# Swapping side chains on a minibinder for a Ty1/copia-type protein

The surface this binder covers is a largely hydrophobic patch of helices and strands, bordered by an exposed strand edge and several loops. It belongs to a reverse transcriptase Ty1/copia-type domain-containing protein from Pentapetalae. All structures and binding effects described here are computed, and none is measured.

Target sequence: MVEEGMCGKHRQPKIRRWDILSQLHREFAMTDLRHLSFFLGISVTTLPGGLFLSQEKYALDIISCARMDQCNPVATPVDFNTKLSATAGPKVQDPTLYRSLAGALQYLTFTRPDISYAVQQICLFMHNPREPHLHALKRIIRYIRGTAHLGLHLHRSSSHSLMAYTDADWGGCPDTR

Starting binder, 63 residues: MKYKVKIEFPGPNGKVVIEFEKEADDIDELLKAAEKHLKSTGYFNENQIILIKFVIRYLYKNS

Predicted structure:
Amino acid sequence: MVEEGMCGKHRQPKIRRWDILSQLHREFAMTDLRHLSFFLGISVTTLPGGLFLSQEKYALDIISCARMDQCNPVATPVDFNTKLSATAGPKVQDPTLYRSLAGALQYLTFTRPDISYAVQQICLFMHNPREPHLHALKRIIRYIRGTAHLGLHLHRSSSHSLMAYTDADWGGCPDTR
Amino acid sequence: MKYKVKIEFPGPNGKVVIEFEKEADDIDELLKAAEKHLKSTGYFNENQIILIKFVIRYLYKNS
């Protein structure tokens, strides 16, 4: 109770999907992107021809709320061979904390598309979370713990020759097999 | 006008790179095509696409 109260106090942005749409259409005339930082809590770094969007401080706050500052990181946000069941395992002791952390992780996906699937899966169980669901949620946090400084780069593309290698490689894979 | 966009973010197997180009008469045509492409990748939900479109508009409005 006490730890959940401290973590849920006022650290989370009071932003919902509708608020985000409204803020973007009304507030950002696009002459100064520092308003993204003020209204959305997204750090914006300008680069020649591009931008870097990140939420390192927000990620660290999530880790602290979960009491996982000292956790061992993992390399992937999802255990490849685990499927979550709505009914397997004991109910979590603190479903309010589960929902708070899940909501915060949803917001982190703005700059972390790599966790979007994992977060979507654990959000399916927000109404009645069970211990396996909390374990999966904590794995996402362990992944974030090792990658908190990363984010989303957007830029105007350079030469088309470089682009041809990137998308094709992803789907086509390599090289040999 | 030919528009080119490159998006990079981390992935479990290394950096993910998504690239997109479109010949369009204005930015609104580019953003419509970008939304379609971003949805097809499977990486992005609606809110992420809204943010990405917002940033694309900024990148080209200030160039």

At the start, the binder's first strand forms backbone hydrogen bonds with target His153, His155 and Ser157, while its second helix lies across target residues including Leu21, Leu36, Ile42 and Phe110. Every swap is in the binder, and each step is compared with the current lead, initially the starting design.

## Step 1: P12N, I52W, L59W

Q: What comes of a loop asparagine and two helix tryptophans?

A: The predicted effect is negative. Binder Trp59 leaves target Gly50 and Leu51 for Ser161 and Leu162, and Asn12 leaves target Thr76. The pose shifts, losing backbone bonds to target His155 and Ser157 while gaining one to His160. The bulky rings may displace the strand pairing.

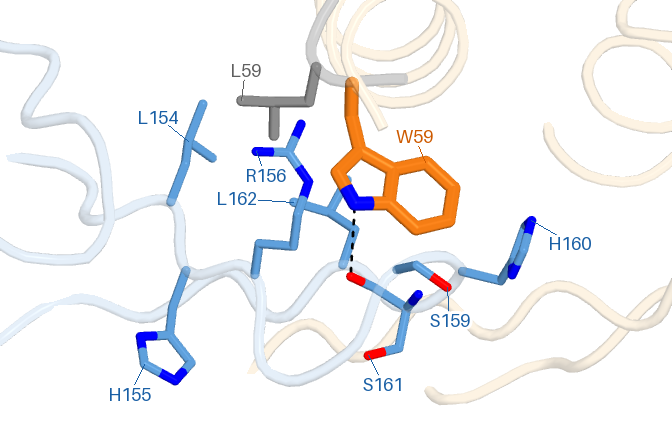
L59W near target Leu154, Arg156 and Leu162, with the old side chain gray, the new one orange and target residues blue. These views use one predicted model apiece and draw its polar contacts as dashes; some don't hold up in repeat predictions, and the text doesn't count them.

## Step 2: F44E, N62A

Q: How do a loop glutamate and a helix alanine fare?

A: They are strongly disfavored by the calculation. Binder Phe44 rests on target Pro113, whereas Glu44 finds no lasting partner and the binder moves. Position 62 has no stable contact either way, so the lost aromatic cover is the likelier cause.

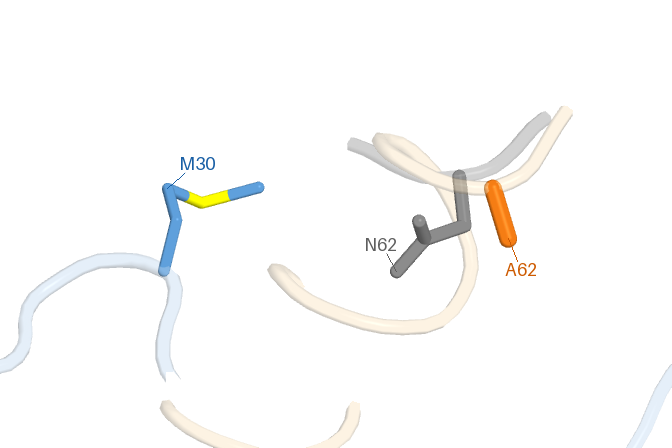
N62A beside target Met30.

## Step 3: F44Y, Q48R, L59Q

Q: What happens with these changes to the loop and second helix?

A: The variant is far less likely to bind, by the model, and cannot be placed reliably. In the current lead, binder Gln48 hydrogen-bonds to target Ser116 and the Thr109 backbone, and Leu59 covers target Leu51. Arginine may be too long for the first role, and glutamine too polar for the second.

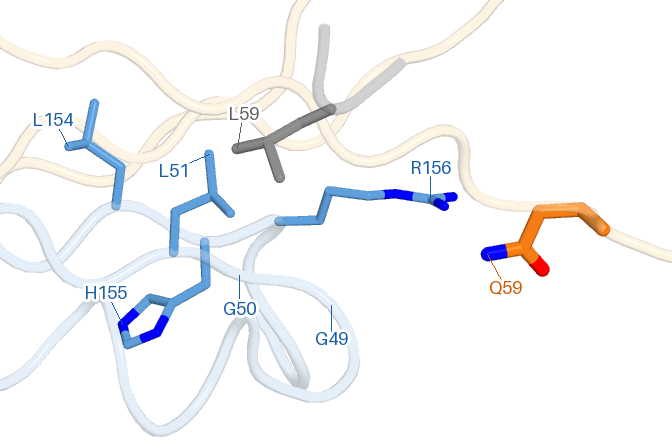
L59Q laid onto the earlier pose, near target Gly50, Leu51 and Arg156.

## Step 4: L51M, V55K

Q: What do methionine and lysine do midway along the second helix?

A: The pair underperforms badly in silico, leaving the pose uncertain. Binder Leu51 ordinarily meets target Ile42 and Phe110, and Val55 meets target Leu51 and Leu154. Burying lysine's charge among leucines is a plausible cost.

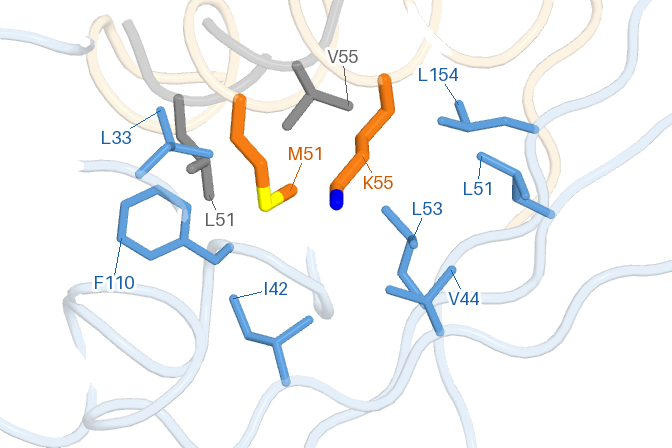
L51M and V55K with target Ile42, Leu51, Phe110 and Leu154.

## Step 5: G11T, V55F

Q: What follows from a loop threonine and a helix phenylalanine?

A: The pair is predicted to be helpful and becomes the current lead. Binder Phe55 keeps valine's contact with target Leu51 and trades Leu154 for Leu36, Val44 and Leu53, suggesting that the ring fills spare hydrophobic space. Thr11 engages target Asp114, which glycine only grazed, and Trp170. Either swap could contribute.

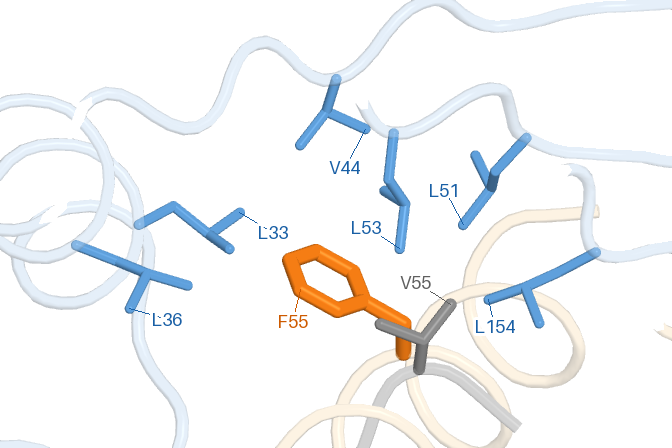
V55F among target Leu36, Val44, Leu51 and Leu53.

## Step 6: F9M, F54M, Y58W

Q: How does exchanging three aromatic residues turn out?

A: The predicted effect is strongly negative. Binder Met9 touches more of the target around Pro113 and Leu152, Met54 trades target Leu24 and Leu33 for Phe28, and Trp58 keeps tyrosine's partners. Binder Pro12 loses target Thr76, but the contacts do not clearly explain so large a drop.

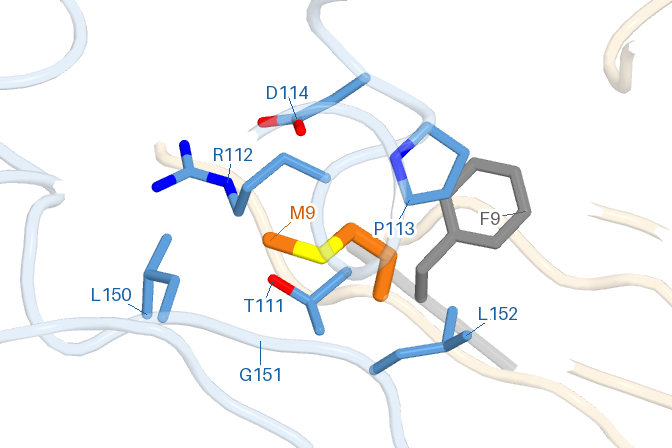
F9M near target Pro113, Asp114 and Leu152.

## Step 7: P12I, E19D, L59T

Q: What is the result of altering the loop, second strand and helix together?

A: The calculation disfavors this heavily. Binder Ile12 keeps target Thr76 but loses Tyr143, and Thr59 touches target Leu51 in place of Gly50, His155 and Arg156. Position 19 is peripheral. The pose shifts, perhaps because proline's rigidity or leucine's reach is missing.

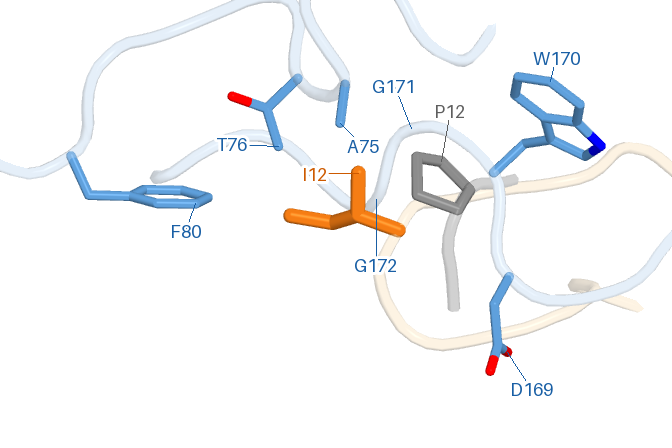
P12I near target Ala75, Thr76 and Trp170.

## Step 8: V16W, L51M, Y60K

Q: What do a strand tryptophan and two flexible helix residues bring?

A: By the model, binding becomes much less likely. Binder Trp16 gains target Pro113 and Asp114, but Met51 loses target Ile42, Lys60 loses tyrosine's contact with target Arg156, and the pose moves. Branched leucine may fit better at 51, and lysine may be repelled by the arginine.

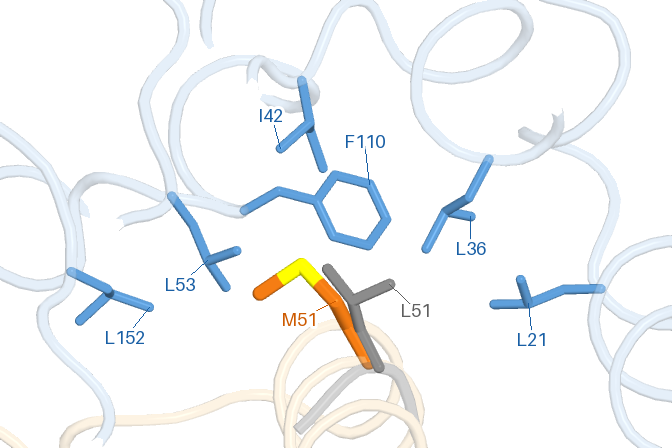
L51M near target Ile42 and Phe110.

## Step 9: K6R, I7V, I50M

Q: How do three conservative swaps compare?

A: They outperform the current lead in silico and are carried forward. Binder Arg6 preserves the backbone bond to target His155, Val7 keeps target Leu152 but drops Leu154, and Met50 moves from target His25 to Leu21. That more hydrophobic pairing may help, though no swap is isolated.

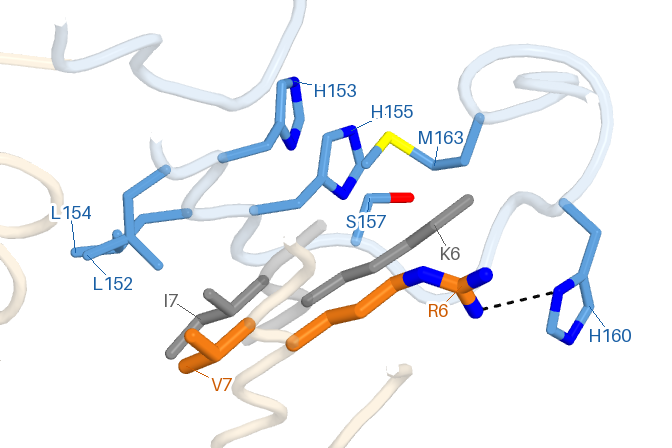
K6R and I7V along target Leu152 to His155.

## Step 10: P12E, F54I

Q: What happens with glutamate in the loop and isoleucine in the helix?

A: The pair is predicted to be very harmful. Binder Glu12 exchanges target Tyr143 for Pro77. In a shifted pose, Ile54 meets target Leu21 and His25 instead of Leu24, Phe28 and Leu36. Either a looser loop or the altered helix packing could be responsible.

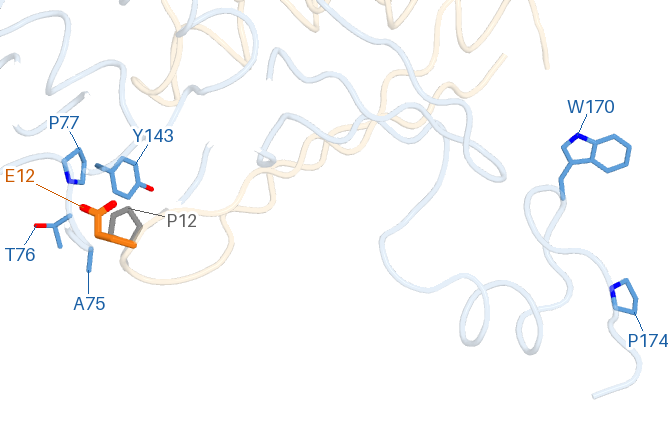
P12E near target Thr76, Pro77 and Tyr143.

## Step 11: P12K, M50Q, K61R

Q: How does the design respond to these polar side chains?

A: It underperforms by a wide margin in silico. Binder Lys12 reaches target Ala75 but abandons Thr76 and Tyr143. Gln50 still meets target Leu21, now with a polar group, and position 61 hardly participates. Both charges at 12 have accompanied losses, hinting that proline's shape matters.

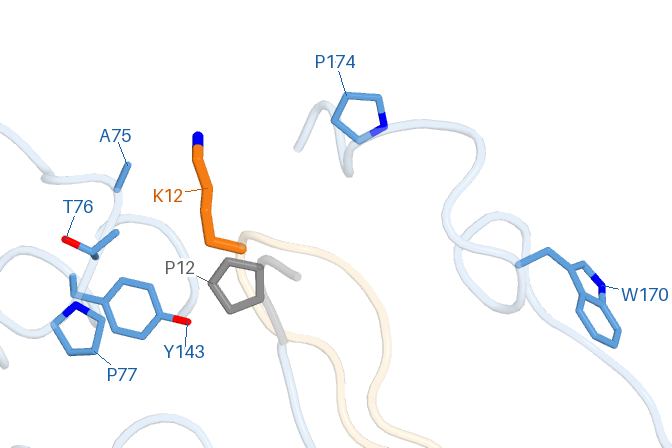
P12K near target Ala75, Thr76 and Tyr143.

## Step 12: K15R, Q48E, L51E

Q: What comes of a strand arginine and two helix glutamates?

A: The predicted effect is severely negative, and no dependable pose emerges. Binder Glu48 lacks glutamine's side-chain hydrogen-bond donor, while Glu51 would bring charge against target Ile42 and Phe110. These seem likelier causes than the peripheral swap at 15.

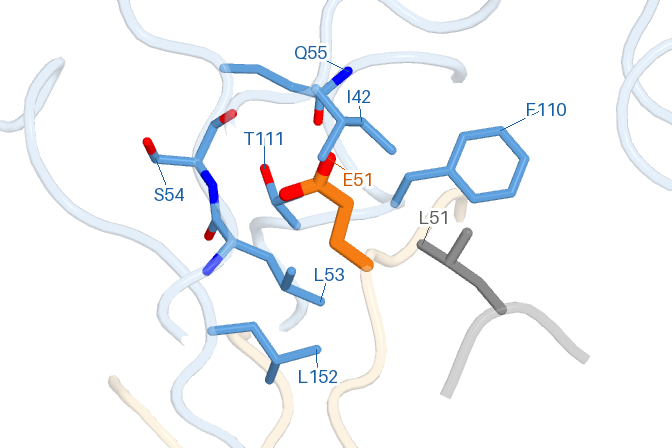
L51E laid onto the earlier pose, near target Ile42 and Phe110.

## Step 13: F9L, P10N, K15W

Q: What do these swaps on either side of the hairpin loop do?

A: They make binding far less likely, by the model, which cannot settle on a placement. In the current lead, binder Phe9 touches target Pro113, Asp114 and Leu152, and Pro10 touches target Leu150. Losing proline might loosen the hairpin, but no new contacts are available to check this.

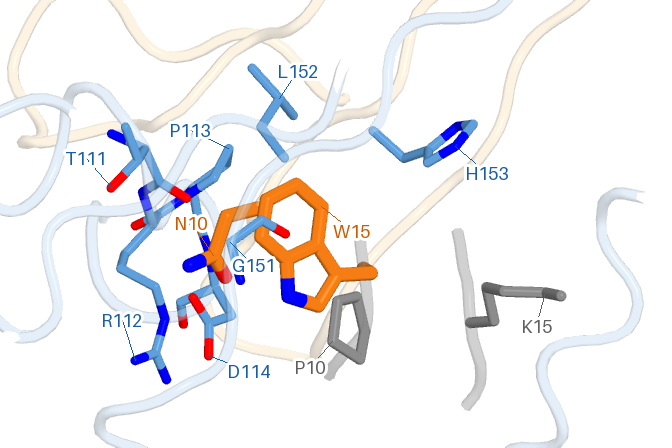
K15W and P10N laid onto the earlier pose, near target Pro113, Asp114 and Leu152.

## Step 14: F9H, Y58W, L59F

Q: How do three different rings fare?

A: They are sharply disfavored by the calculation. Binder His9 adds hydrogen bonds to target Asp114 and the Gly151 backbone, and Trp58 adds one to the target Met30 backbone. However, Trp58 loses target Leu51, Phe59 loses target Gly50 and His155, and the pose shifts. The new bonds apparently do not repay the disturbed packing.

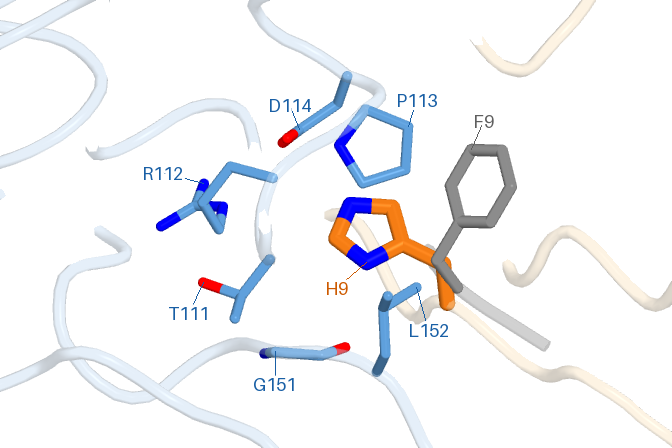
F9H near target Asp114, Gly151 and Leu152.

## Step 15: T11L, L51W, K61V

Q: What is the effect of three more hydrophobic side chains?

A: The set is predicted to be highly harmful. Binder Leu11 keeps target Asp114, and Val61 has no lasting partner. Trp51 retains target Ile42 and Phe110 and adds Leu40, but the binder moves, suggesting that the ring is too large here.

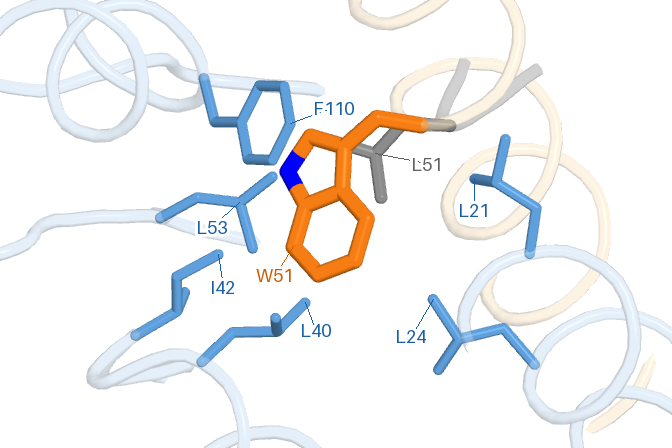
L51W near target Leu40, Ile42 and Phe110.

## Step 16: F9A, F54I, I56M

Q: What follows from replacing two phenylalanines and adding a methionine?

A: The predicted effect is positive, making this the current lead. Binder Ala9 only brushes target Pro113 and Leu152, Ile54 keeps target Leu24 and Phe28 but drops Leu36, and position 56 still just skims target Leu154. As the pose shifts, binder Val7 reaches target Leu154 and Pro10 reaches Asp114.

Less bulk may let the binder settle better. F54I also appears in step 10, so that loss may owe more to P12E, although the accompanying swaps prevent a clean comparison.

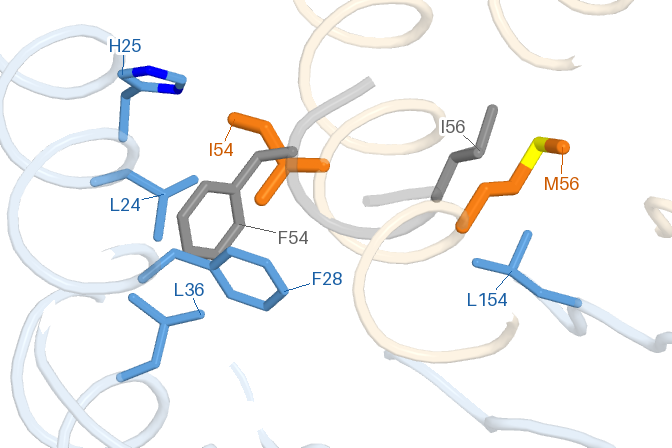
F54I and I56M with target Leu24, Phe28 and Leu154.

## Step 17: K4W, Y43H, I52T

Q: How do a strand tryptophan, a loop histidine and a helix threonine perform?

A: They greatly underperform in silico. Binder Trp4 keeps the backbone bond to target Ser157. His43 loses tyrosine's bond to the target Asp114 backbone and most contact with Pro113, while Thr52 scarcely reaches target Leu152 and Leu154. These smaller side chains probably leave gaps.

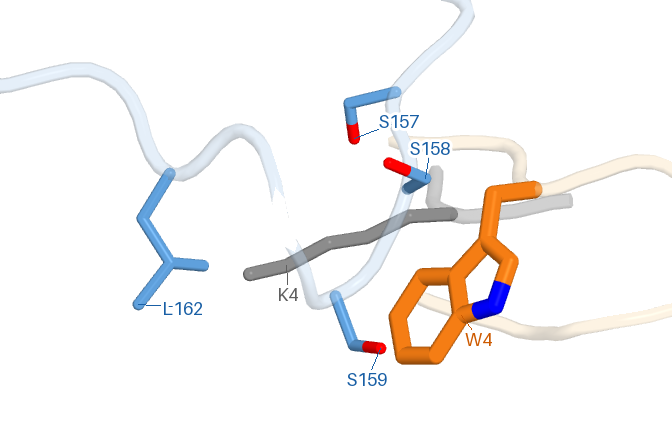
K4W beside target Ser157 and Leu162.

## The resulting design

The best design comes from step 16 and carries K6R, I7V, F9A, G11T, I50M, F54I, V55F and I56M. Its interface is confidently modelled, and it far outperforms the start in silico.

Final sequence: MKYKVRVEAPTPNGKVVIEFEKEADDIDELLKAAEKHLKSTGYFNENQIMLIKIFMRYLYKNS

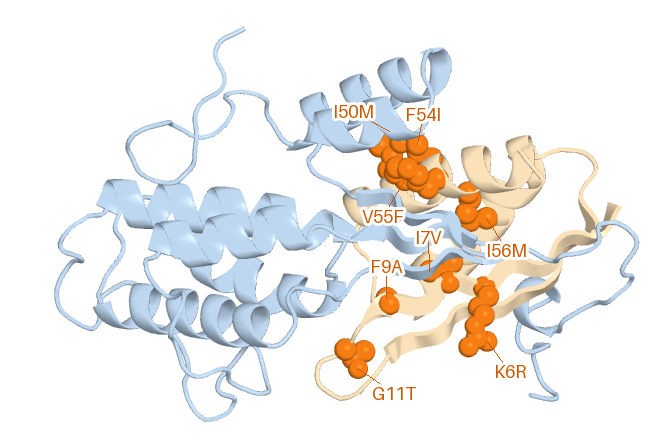
The final complex, with the target pale blue, the binder pale orange and side chains that differ from the start as orange spheres.

## What this target wants

The predictions favor a hydrophobic helix face: binder Phe55 among target Leu36, Val44 and Leu53, Leu51 against target Ile42 and Phe110, and Leu59 near target Gly50 and Arg156. Nonpolar residues at 50, 52 and 54 and tyrosines at 58 and 60 complete it.

They also favor backbone pairing from binder positions 4, 6 and 8 to target Ser157, His155 and His153. Around target Pro113, the preferred arrangement has aromatics at binder 43 and 44, with Gln48 bonding to target Thr109 and Ser116. The hairpin does best with prolines at 10 and 12, and alanine suffices at 9.

Since swaps always come in groups, the cautions are inferences. The predictions argue against charge at binder 44, 48, 51 or 55, tryptophan at 51 or 58, replacing Pro12 or Leu59, and adding contacts at the expense of existing packing.